# Reviewing a minibinder against a cyanobacterial cyclase

Target, a cyclase from Cyanobacteriota: MVSSGLLSQQPPTLLSRVSERSHTQHEDNVLRQGGVLVNTYSHGLSGGAVIAKIYVKASRQDLWPKLTNYSRWVDYFPNITRSDVIASSKNFHRLYQVGRKAFLAIAAQVEIYLKVYEQSYRSIQFRLEKGTFKDFGADLTLQDWQDGTLLTYTVQATPLIPVPGFLIEQGMRQDLPGNMKHLRSMLCQ

Starting 67-residue binder: MSILSVVYLAELYGSNPEGFDSALKNKDEDAFLKYAEKFARENGPEKDEEKIRKEAKKLFEELVKAR

Predicted complex (target, then binder):
């Protein structure tokens, strides 16, 4: 029996054409050696996007319950100070996060409400409901690779304050390598 | 959330967009440091002037290269 009213339950994948591109041999070597692949892109006039990839020597089955334990994200990312699931529905969770980073005696604090869409063992998609961005979206995908999992993290964002896009891309390049390595270290405990 | 430097850089630049744009365009380190240090003194908790200056100089170099 076909159920009437079938609807897409998830948002479109961010930058899928680019994030799914085959790796060069050099890129594979970087991943195998524990490095992080990071590529940034423009996103409108005042935004940016980043795709970061890292290899984790653990199965998707092992990683999924850790990654979907959203309260633990305060441990996974050093600058997240709160990460609370505030509601759940059939199609998504609502997640509240607070992040804080102090650098150069300048502190940035971000507060964000997200809709979180799960495709079990394959992807988690975060979409802005409201918060400290003009727009924001992120996808975390898990793919079997080597003896473990290739994690691909894709972010698109536009800050509230309009700035040249190269500043946004540089901010992403500054944050992503360390954040991905820290995440891996926590996932492998 | 793993992109907090995006917000940091946007707030810094937004404190003096014309000044930062000109300083980066002209590779004017002294102007950049002046504006960054002023923002840090007015908005941040750090009081170590030498630390602020050293980190602002590093940021300037990174942004000129990226521009």
């Amino acid at each position: 029996m076909v159920s009437s009213g079938l609807l897409s339950q998830q948002p479109p994948t961010l930058l899928s054409r680019v994030s799914e591109r085959s790796h060069t041999q050099h890129e594979d070597n970087v991943l195998r050696q524990g490095g992080v692949l990071v590529n940034t892109y423009s996103h409108g006039l005042s935004g940016g996007a980043v795709i970061a990839k890292i290899y984790v020597k653990a199965s998707r089955q092992d990683l999924w319950p850790k990654l979907t334990n959203y309260s633990r994200w305060v441990d996974y990312f050093p600058n997240i100070t709160r990460s609370d699931v505030i509601a759940s529905s059939k199609n998504f969770h609502r997640l509240y996060q607070v992040g804080r980073k102090a650098f150069l005696a300048i502190a940035a604090q971000v507060e964000i409400y997200l809709k979180v869409y799960e495709q079990s063992y394959r992807s988690i998609q975060f979409r802005l409901e409201k918060g400290t961005f003009k727009d924001f979206g992120a996808d975390l995908t898990l793919q079997d690779w080597q003896d473990g999992t290739l994690l691909t993290y894709t972010v698109q964002a536009t800050p509230l304050i309009p700035v040249p896009g190269f500043l946004i891309e540089q901010g992403m390049r500054q944050d992503l390598p360390g954040n991905m390595k820290h995440l891996r270290s926590m996932l492998c405990q | 959330m793993s992109i907090l430097s995006v917000v940091y850089l946007a707030e810094l630049y937004g404190s003096n967009p014309e000044g930062f744009d000109s300083a980066l365009k002209n590779k004017d380190e002294d102007a950049f440091l002046k504006y960054a240090e002023k923002f840090a003194r007015e908005n941040g908790p750090e009081k170590d002037e030498e630390k602020i200056r050293k980190e602002a100089k590093k940021l300037f170099e990174e942004l000129v290269k990226a521009r």

The site combined a largely hydrophobic cavity, lined by target Phe77, Val110, Phe133, Tyr153 and Met172, with polar partners including Lys101, Asp175 and Asn179. It received the binder's N-terminus and first helix, while later helices met the flanking target stretches Phe103–Ile106 and Phe166–Gln170. All structures and binding outcomes here were computed, not measured.

## p.Glu46Lys

Binder loop residue Glu46 rested against target Ala105. The binder with p.Glu46Lys was predicted to be a hit comparable to the starting design, which remained the current lead. Lys46 found no steady partner, and binder Tyr8 lost target Ile106. The tolerated charge reversal suggested that this position contributed little.

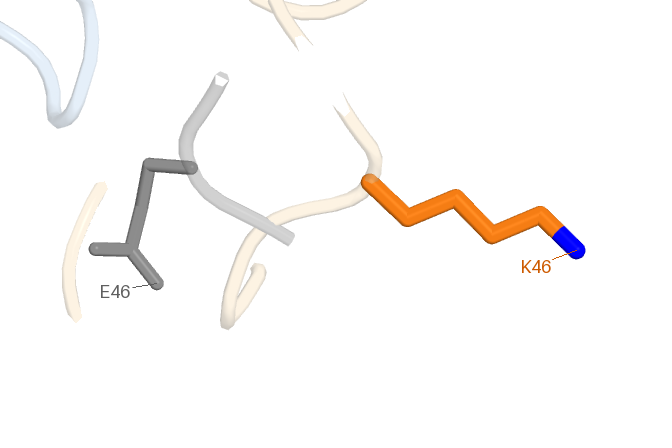
The p.Glu46Lys site, with the old binder overlaid on the new pose: old side chain gray, new orange, and no target residue (otherwise blue) close enough to draw. Only one of the repeated predictions is pictured each time, with dashes for its possible hydrogen bonds; the text counts only contacts that most of the models share.

## p.Ser5Leu/p.Ala10Tyr/p.Ala40Ile/p.Ala56Ile

In the binder's first helix, Ser5 hydrogen-bonded to target Lys101 and Asp175, and Ala10 met target Pro159 and Val163. Binder Ala40 touched target Ile106, and Ala56 grazed target Leu104. The change was predicted to hurt binding severely. No reliable pose emerged. Leucine could not replace serine's hydroxyl, and the added bulk may have crowded the interface.

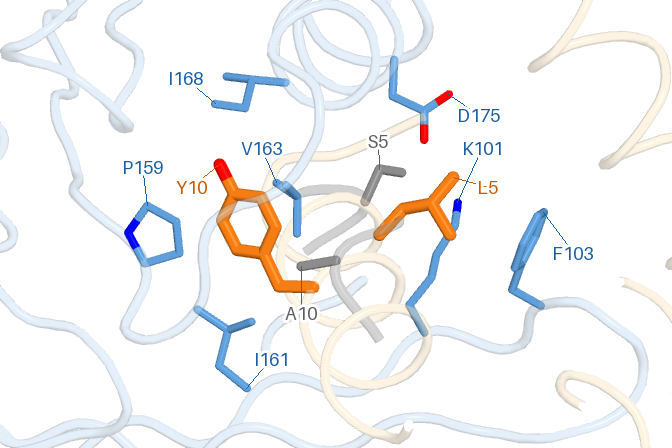
Binder p.Ser5Leu/p.Ala10Tyr near target Lys101, Pro159, Val163 and Asp175.

## p.Ser2Leu

Ser2, in the binder's N-terminal loop, touched target Phe77 and Asn179 and hydrogen-bonded to Tyr153. Given p.Ser2Leu, predicted binding rose, and this variant became the current lead. Leu2 lay against the same residues and kept the backbone bond to target Asn179, while binder Met1's backbone took over bonding to target Tyr153. Leucine probably filled the aromatic pocket better without leaving that tyrosine unpaired.

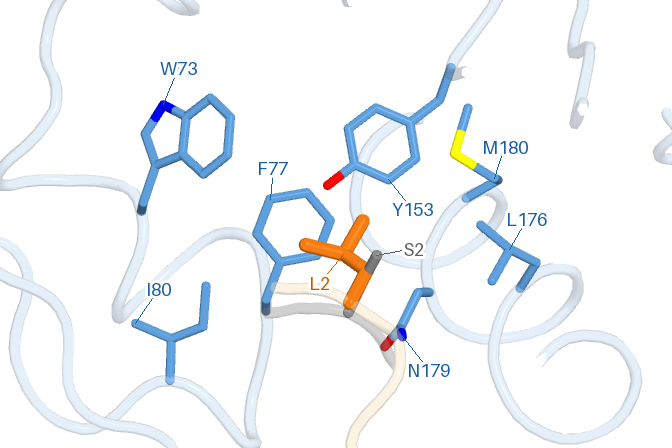
Binder p.Ser2Leu among target Trp73, Phe77, Tyr153 and Asn179.

## p.Ile3Arg/p.Leu12Pro/p.Glu55Leu/p.Arg67Glu

Binder Ile3 sat among target Phe133, Phe136 and Met172. Binder Leu12 touched target Leu104, Glu55 bonded to that residue's backbone, and Arg67 met target Phe166. This variant was predicted to perform far worse than the current lead, and its placement was uncertain. A buried charge and a helix-breaking proline were both plausible causes.

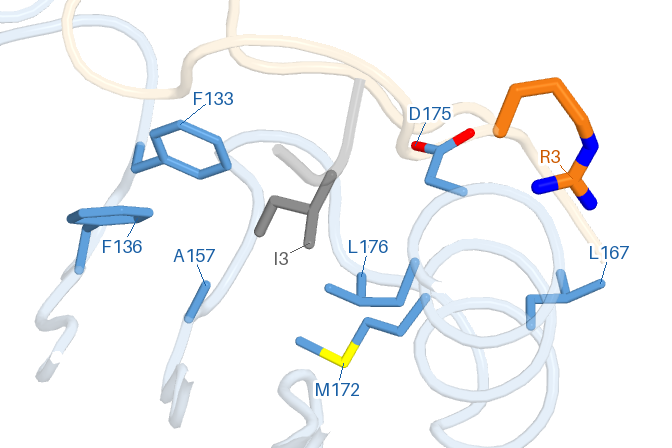
Binder p.Ile3Arg, overlaid on the earlier pose, near target Phe133, Phe136 and Met172.

## p.Tyr13Leu

Tyr13, on the binder's first helix, covered target Val163, Pro164 and Leu167. With p.Tyr13Leu on the binder, computed binding was sharply down against the current lead. Leu13 reached only target Leu167; binder Leu12 also lost target Leu104, and Leu63 lost target Gln170. Hydrophobicity alone seemed insufficient: this patch probably needed the ring's reach and flat face.

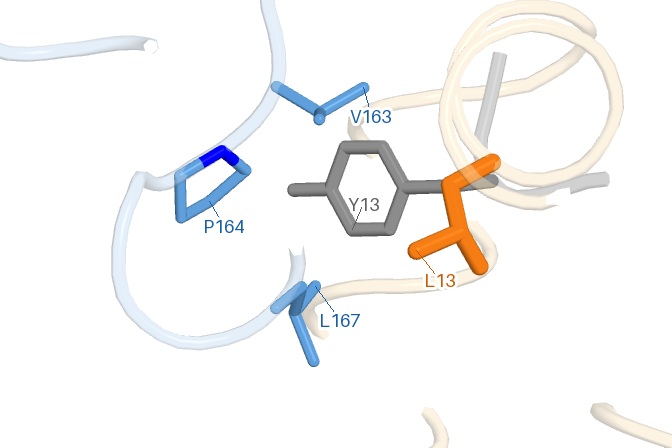
Binder p.Tyr13Leu beside target Val163, Pro164 and Leu167.

## p.Leu2Asn/p.Leu12Met/p.Glu46Ile/p.Leu63Tyr

Binder Leu2 occupied the target's Phe77 pocket, Leu12 and Glu46 met target Leu104 and Ala105 respectively, and Leu63 touched target Phe166, Leu167 and Gln170. The modelled interaction suffered greatly. Asn2 hydrogen-bonded to target Tyr153, Met12 and Ile46 lacked steady contacts, and Tyr63 shifted toward target Gly171 and Gln174. Returning a polar group to position 2 may have contributed, though its effect was not isolated.

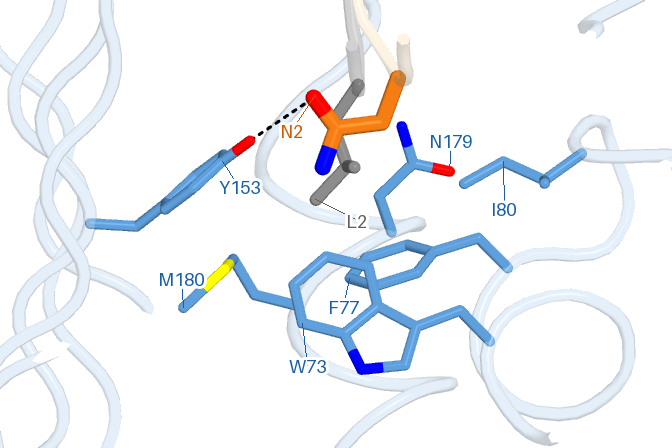
Binder p.Leu2Asn among target Phe77, Tyr153 and Asn179.

## p.Ile3Lys/p.Leu12Arg/p.Leu63Thr/p.Arg67Glu

Binder Ile3, Leu12, Leu63 and Arg67 had nonpolar partners, including target Phe133, Leu104, Leu167 and Phe166 respectively. The binder with these replacements was a much weaker predicted hit than the current lead. It could not be placed reliably. Like arginine, lysine at position 3 probably paid heavily for leaving water, although the other replacements could also have mattered.

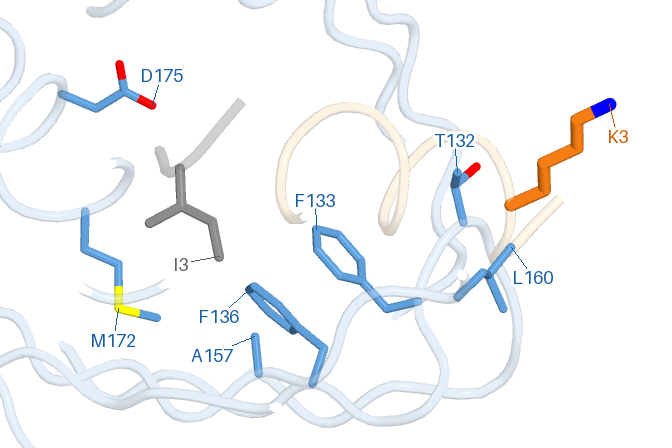
Binder p.Ile3Lys, overlaid on the earlier pose, near target Phe133, Phe136 and Met172.

## p.Ser5Thr

Binder Ser5 bonded to target Lys101 and Asp175 and touched Gly171. The p.Ser5Thr change was neutral for predicted binding and was not kept. Thr5 preserved those interactions and also reached target Gln174. The retained hydroxyl likely explained the tolerance, with the extra methyl adding little.

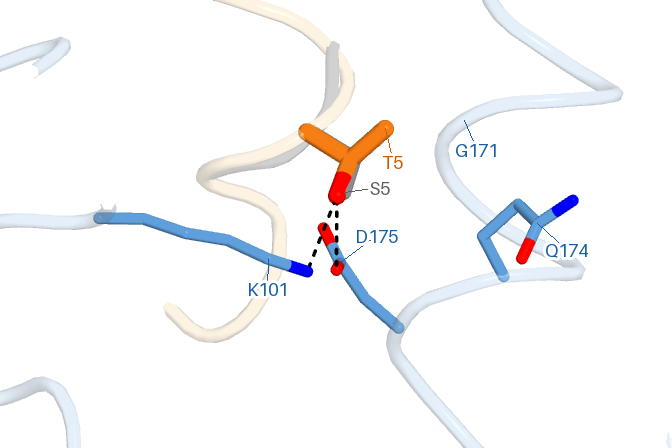
Binder p.Ser5Thr beside target Lys101, Gly171, Gln174 and Asp175.

## p.Leu4Met/p.Phe39Trp/p.Glu46Pro/p.Ala56Met

Binder Leu4 lay along target Gly99–Lys101 and Val110, while Phe39, Glu46 and, marginally, Ala56 met the target's Leu104–Ile106 edge. Given these replacements, modelled binding stayed level, and the current lead stood. Met4 additionally reached target Ala108 and Gln109, and Trp39 kept target Ile106. However, Pro46 lacked a partner, and binder Leu12, Glu55 and Leu59 lost interactions with target Phe103 or Leu104. Gains and losses may have cancelled.

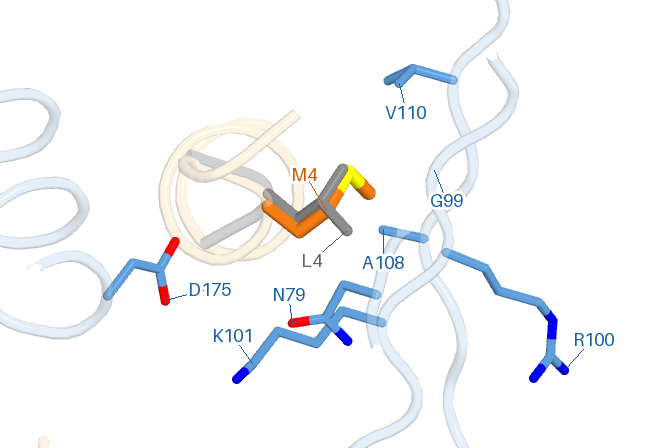
Binder p.Leu4Met near target Gly99, Lys101, Ala108 and Val110.

## p.Leu2Met/p.Phe39Met/p.Ala40Gly/p.Glu55Arg

Binder Leu2 met target Phe77, Tyr153 and Asn179, and Phe39 touched target Ile106. Binder Ala40 grazed target Leu104, whose backbone bonded to binder Glu55. This variant was predicted to perform worse than the current lead. Met2 added target Met180, and binder Gly44 and Pro45 engaged target Ala105, but Arg55 lost the backbone bond. The contacts did not clearly explain the decline; glycine may have destabilized the third helix.

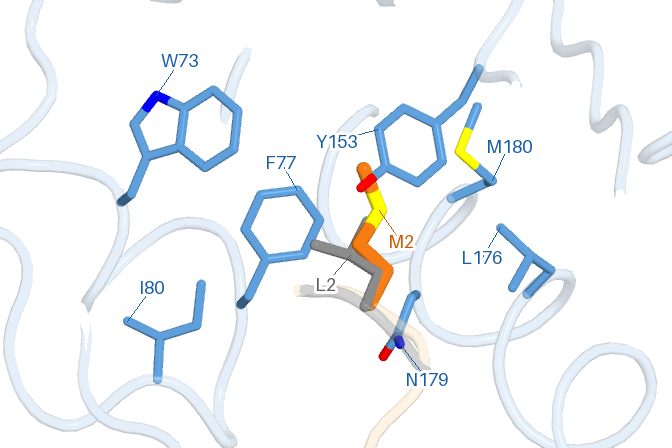
Binder p.Leu2Met among target Phe77, Tyr153, Asn179 and Met180.

## p.Met1Gln/p.Ser5Lys/p.Pro45Leu/p.Glu55Met

Binder Met1 nestled against target Ile80, Val110 and Ile112, and Ser5 bonded to target Lys101 and Asp175. Binder Pro45 skimmed target Ala105, and Glu55 bonded to target Leu104. With these replacements, computed binding was far down against the current lead. Gln1 moved to target Asn79 and Asn179, and binder Leu2 lost the latter. Lys5 bonded to target Gln174 instead of serine's partners. Disrupted N-terminal anchoring probably outweighed Leu45's new backbone bond with target Ala105.

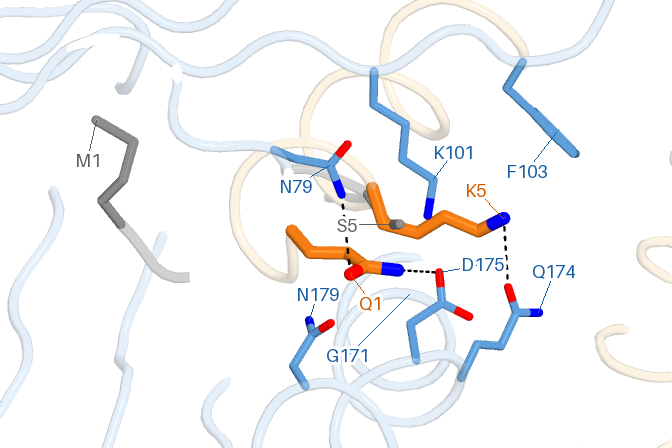
Binder p.Met1Gln/p.Ser5Lys near target Asn79, Gln174, Asp175 and Asn179, with the old binder overlaid on the new pose.

## p.Tyr8Met/p.Leu12Val/p.Glu55Leu/p.Leu59Tyr

Binder Tyr8 spanned target Phe103, Leu104, Ile106 and Ala108. Binder Leu12 and Glu55 engaged target Leu104, and Leu59 touched target Phe103. The predicted interaction suffered badly. Met8 and Val12 both lost target Leu104, Leu55 touched it without a hydrogen bond, and Tyr59 kept target Phe103. Thinner coverage of this edge was a plausible cause.

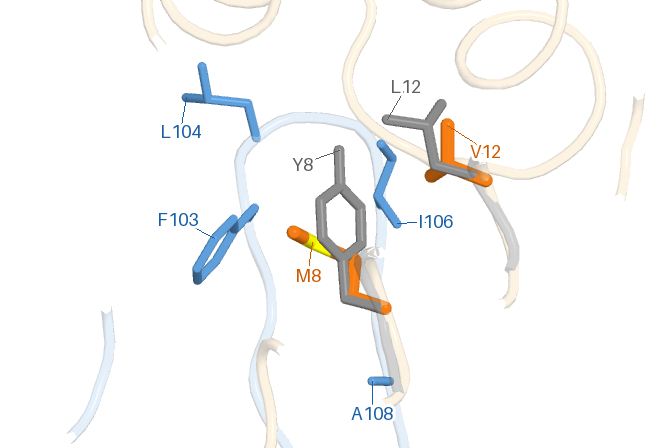
Binder p.Tyr8Met/p.Leu12Val beside target Phe103, Leu104, Ile106 and Ala108.

## p.Glu11Val

Glu11, on the binder's first helix, only brushed target Ala108 and Ile161. The binder with p.Glu11Val was a predicted hit comparable to the current lead and was not retained. Val11 merely skimmed target Ile161, apparently too distant for its hydrophobicity to pay off.

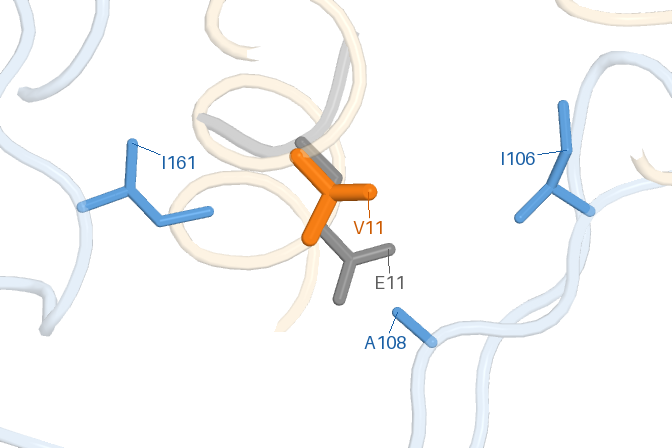
Binder p.Glu11Val near target Ile106, Ala108 and Ile161.

## p.Leu2Met/p.Leu12Lys/p.Tyr13Phe/p.Glu62Lys

Binder Leu2 sat by target Phe77, Leu12 by target Leu104, and Tyr13 over target Val163, Pro164 and Leu167. Binder Glu62 scarcely reached target Gln170 and Gln174. The change was predicted to hurt binding greatly, leaving no trustworthy pose to explain why. The added positive charges or the missing tyrosine hydroxyl might have contributed.

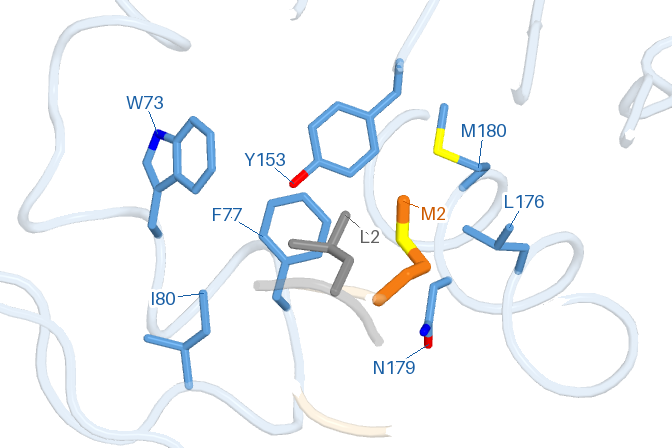
Binder p.Leu2Met near target Trp73, Phe77, Tyr153 and Leu176.

## p.Ile3Phe/p.Tyr8Phe/p.Phe39Trp/p.Pro45Ser

Binder Ile3 contacted target Phe133, Phe136 and Met172, while Tyr8, Phe39 and, faintly, Pro45 met the target's Phe103–Ile106 edge. Given these replacements, predicted binding rose, and the variant became the current lead.

Phe3 kept target Met172 but otherwise turned to Val50, Tyr153, Val155, Asp175 and Leu176. Phe8 retained target Phe103 and Leu104, Trp39 bridged target Leu104 and Ile106, and Ser45 had no steady partner. Binder Met1 and Leu2 effectively traded pockets: Met1 moved to target Phe77, Tyr153 and Leu176, and Leu2 to target Ile80, Gln97, Val98 and Val110. Better filling of the cavity may have driven the gain, but no single replacement could be credited.

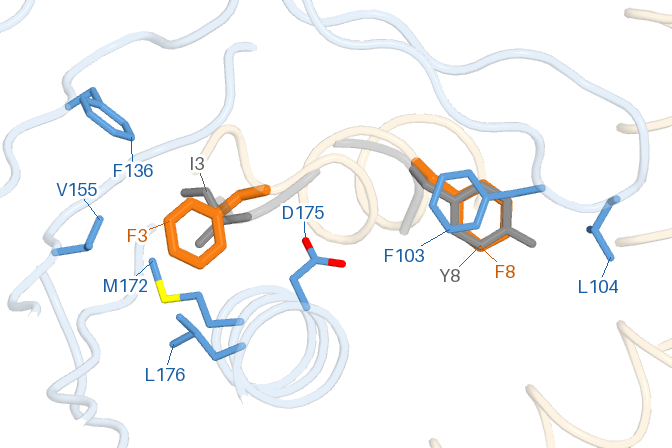
Binder p.Ile3Phe/p.Tyr8Phe among target Phe103, Leu104, Val155, Met172 and Leu176.

## The resulting design

The best design carried p.Ser2Leu/p.Ile3Phe/p.Tyr8Phe/p.Phe39Trp/p.Pro45Ser. It was predicted to bind far better than the start, with a confidently modelled interface.

Its sequence: MLFLSVVFLAELYGSNPEGFDSALKNKDEDAFLKYAEKWARENGSEKDEEKIRKEAKKLFEELVKAR

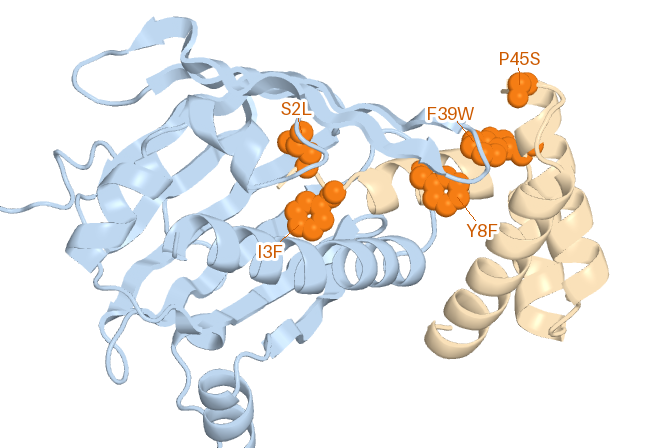
The whole final complex, with the target pale blue, the binder pale orange and side chains differing from the start as orange spheres.

## What the target wanted from a binder

The predictions favored a hydrophobic N-terminus filling the cavity: Met1, Leu2, Phe3 and Leu4, with leucine at position 2 supported by a single replacement. At binder position 5, they favored a small hydroxyl side chain, serine or threonine, facing target Asp175. On the flanks, they favored Tyr13 over target Val163, Pro164 and Leu167, and, less certainly, aromatics at binder positions 8 and 39 against target Phe103–Ile106. Binder positions 11 and 46 tolerated the single replacements tried.

The predictions clearly disfavored shortening binder Tyr13 to leucine. On the evidence of combined replacements only, they also argued against polar side chains at binder positions 1 and 2, positive charge at 3, bulky residues at 5, and proline or positive charge at 12.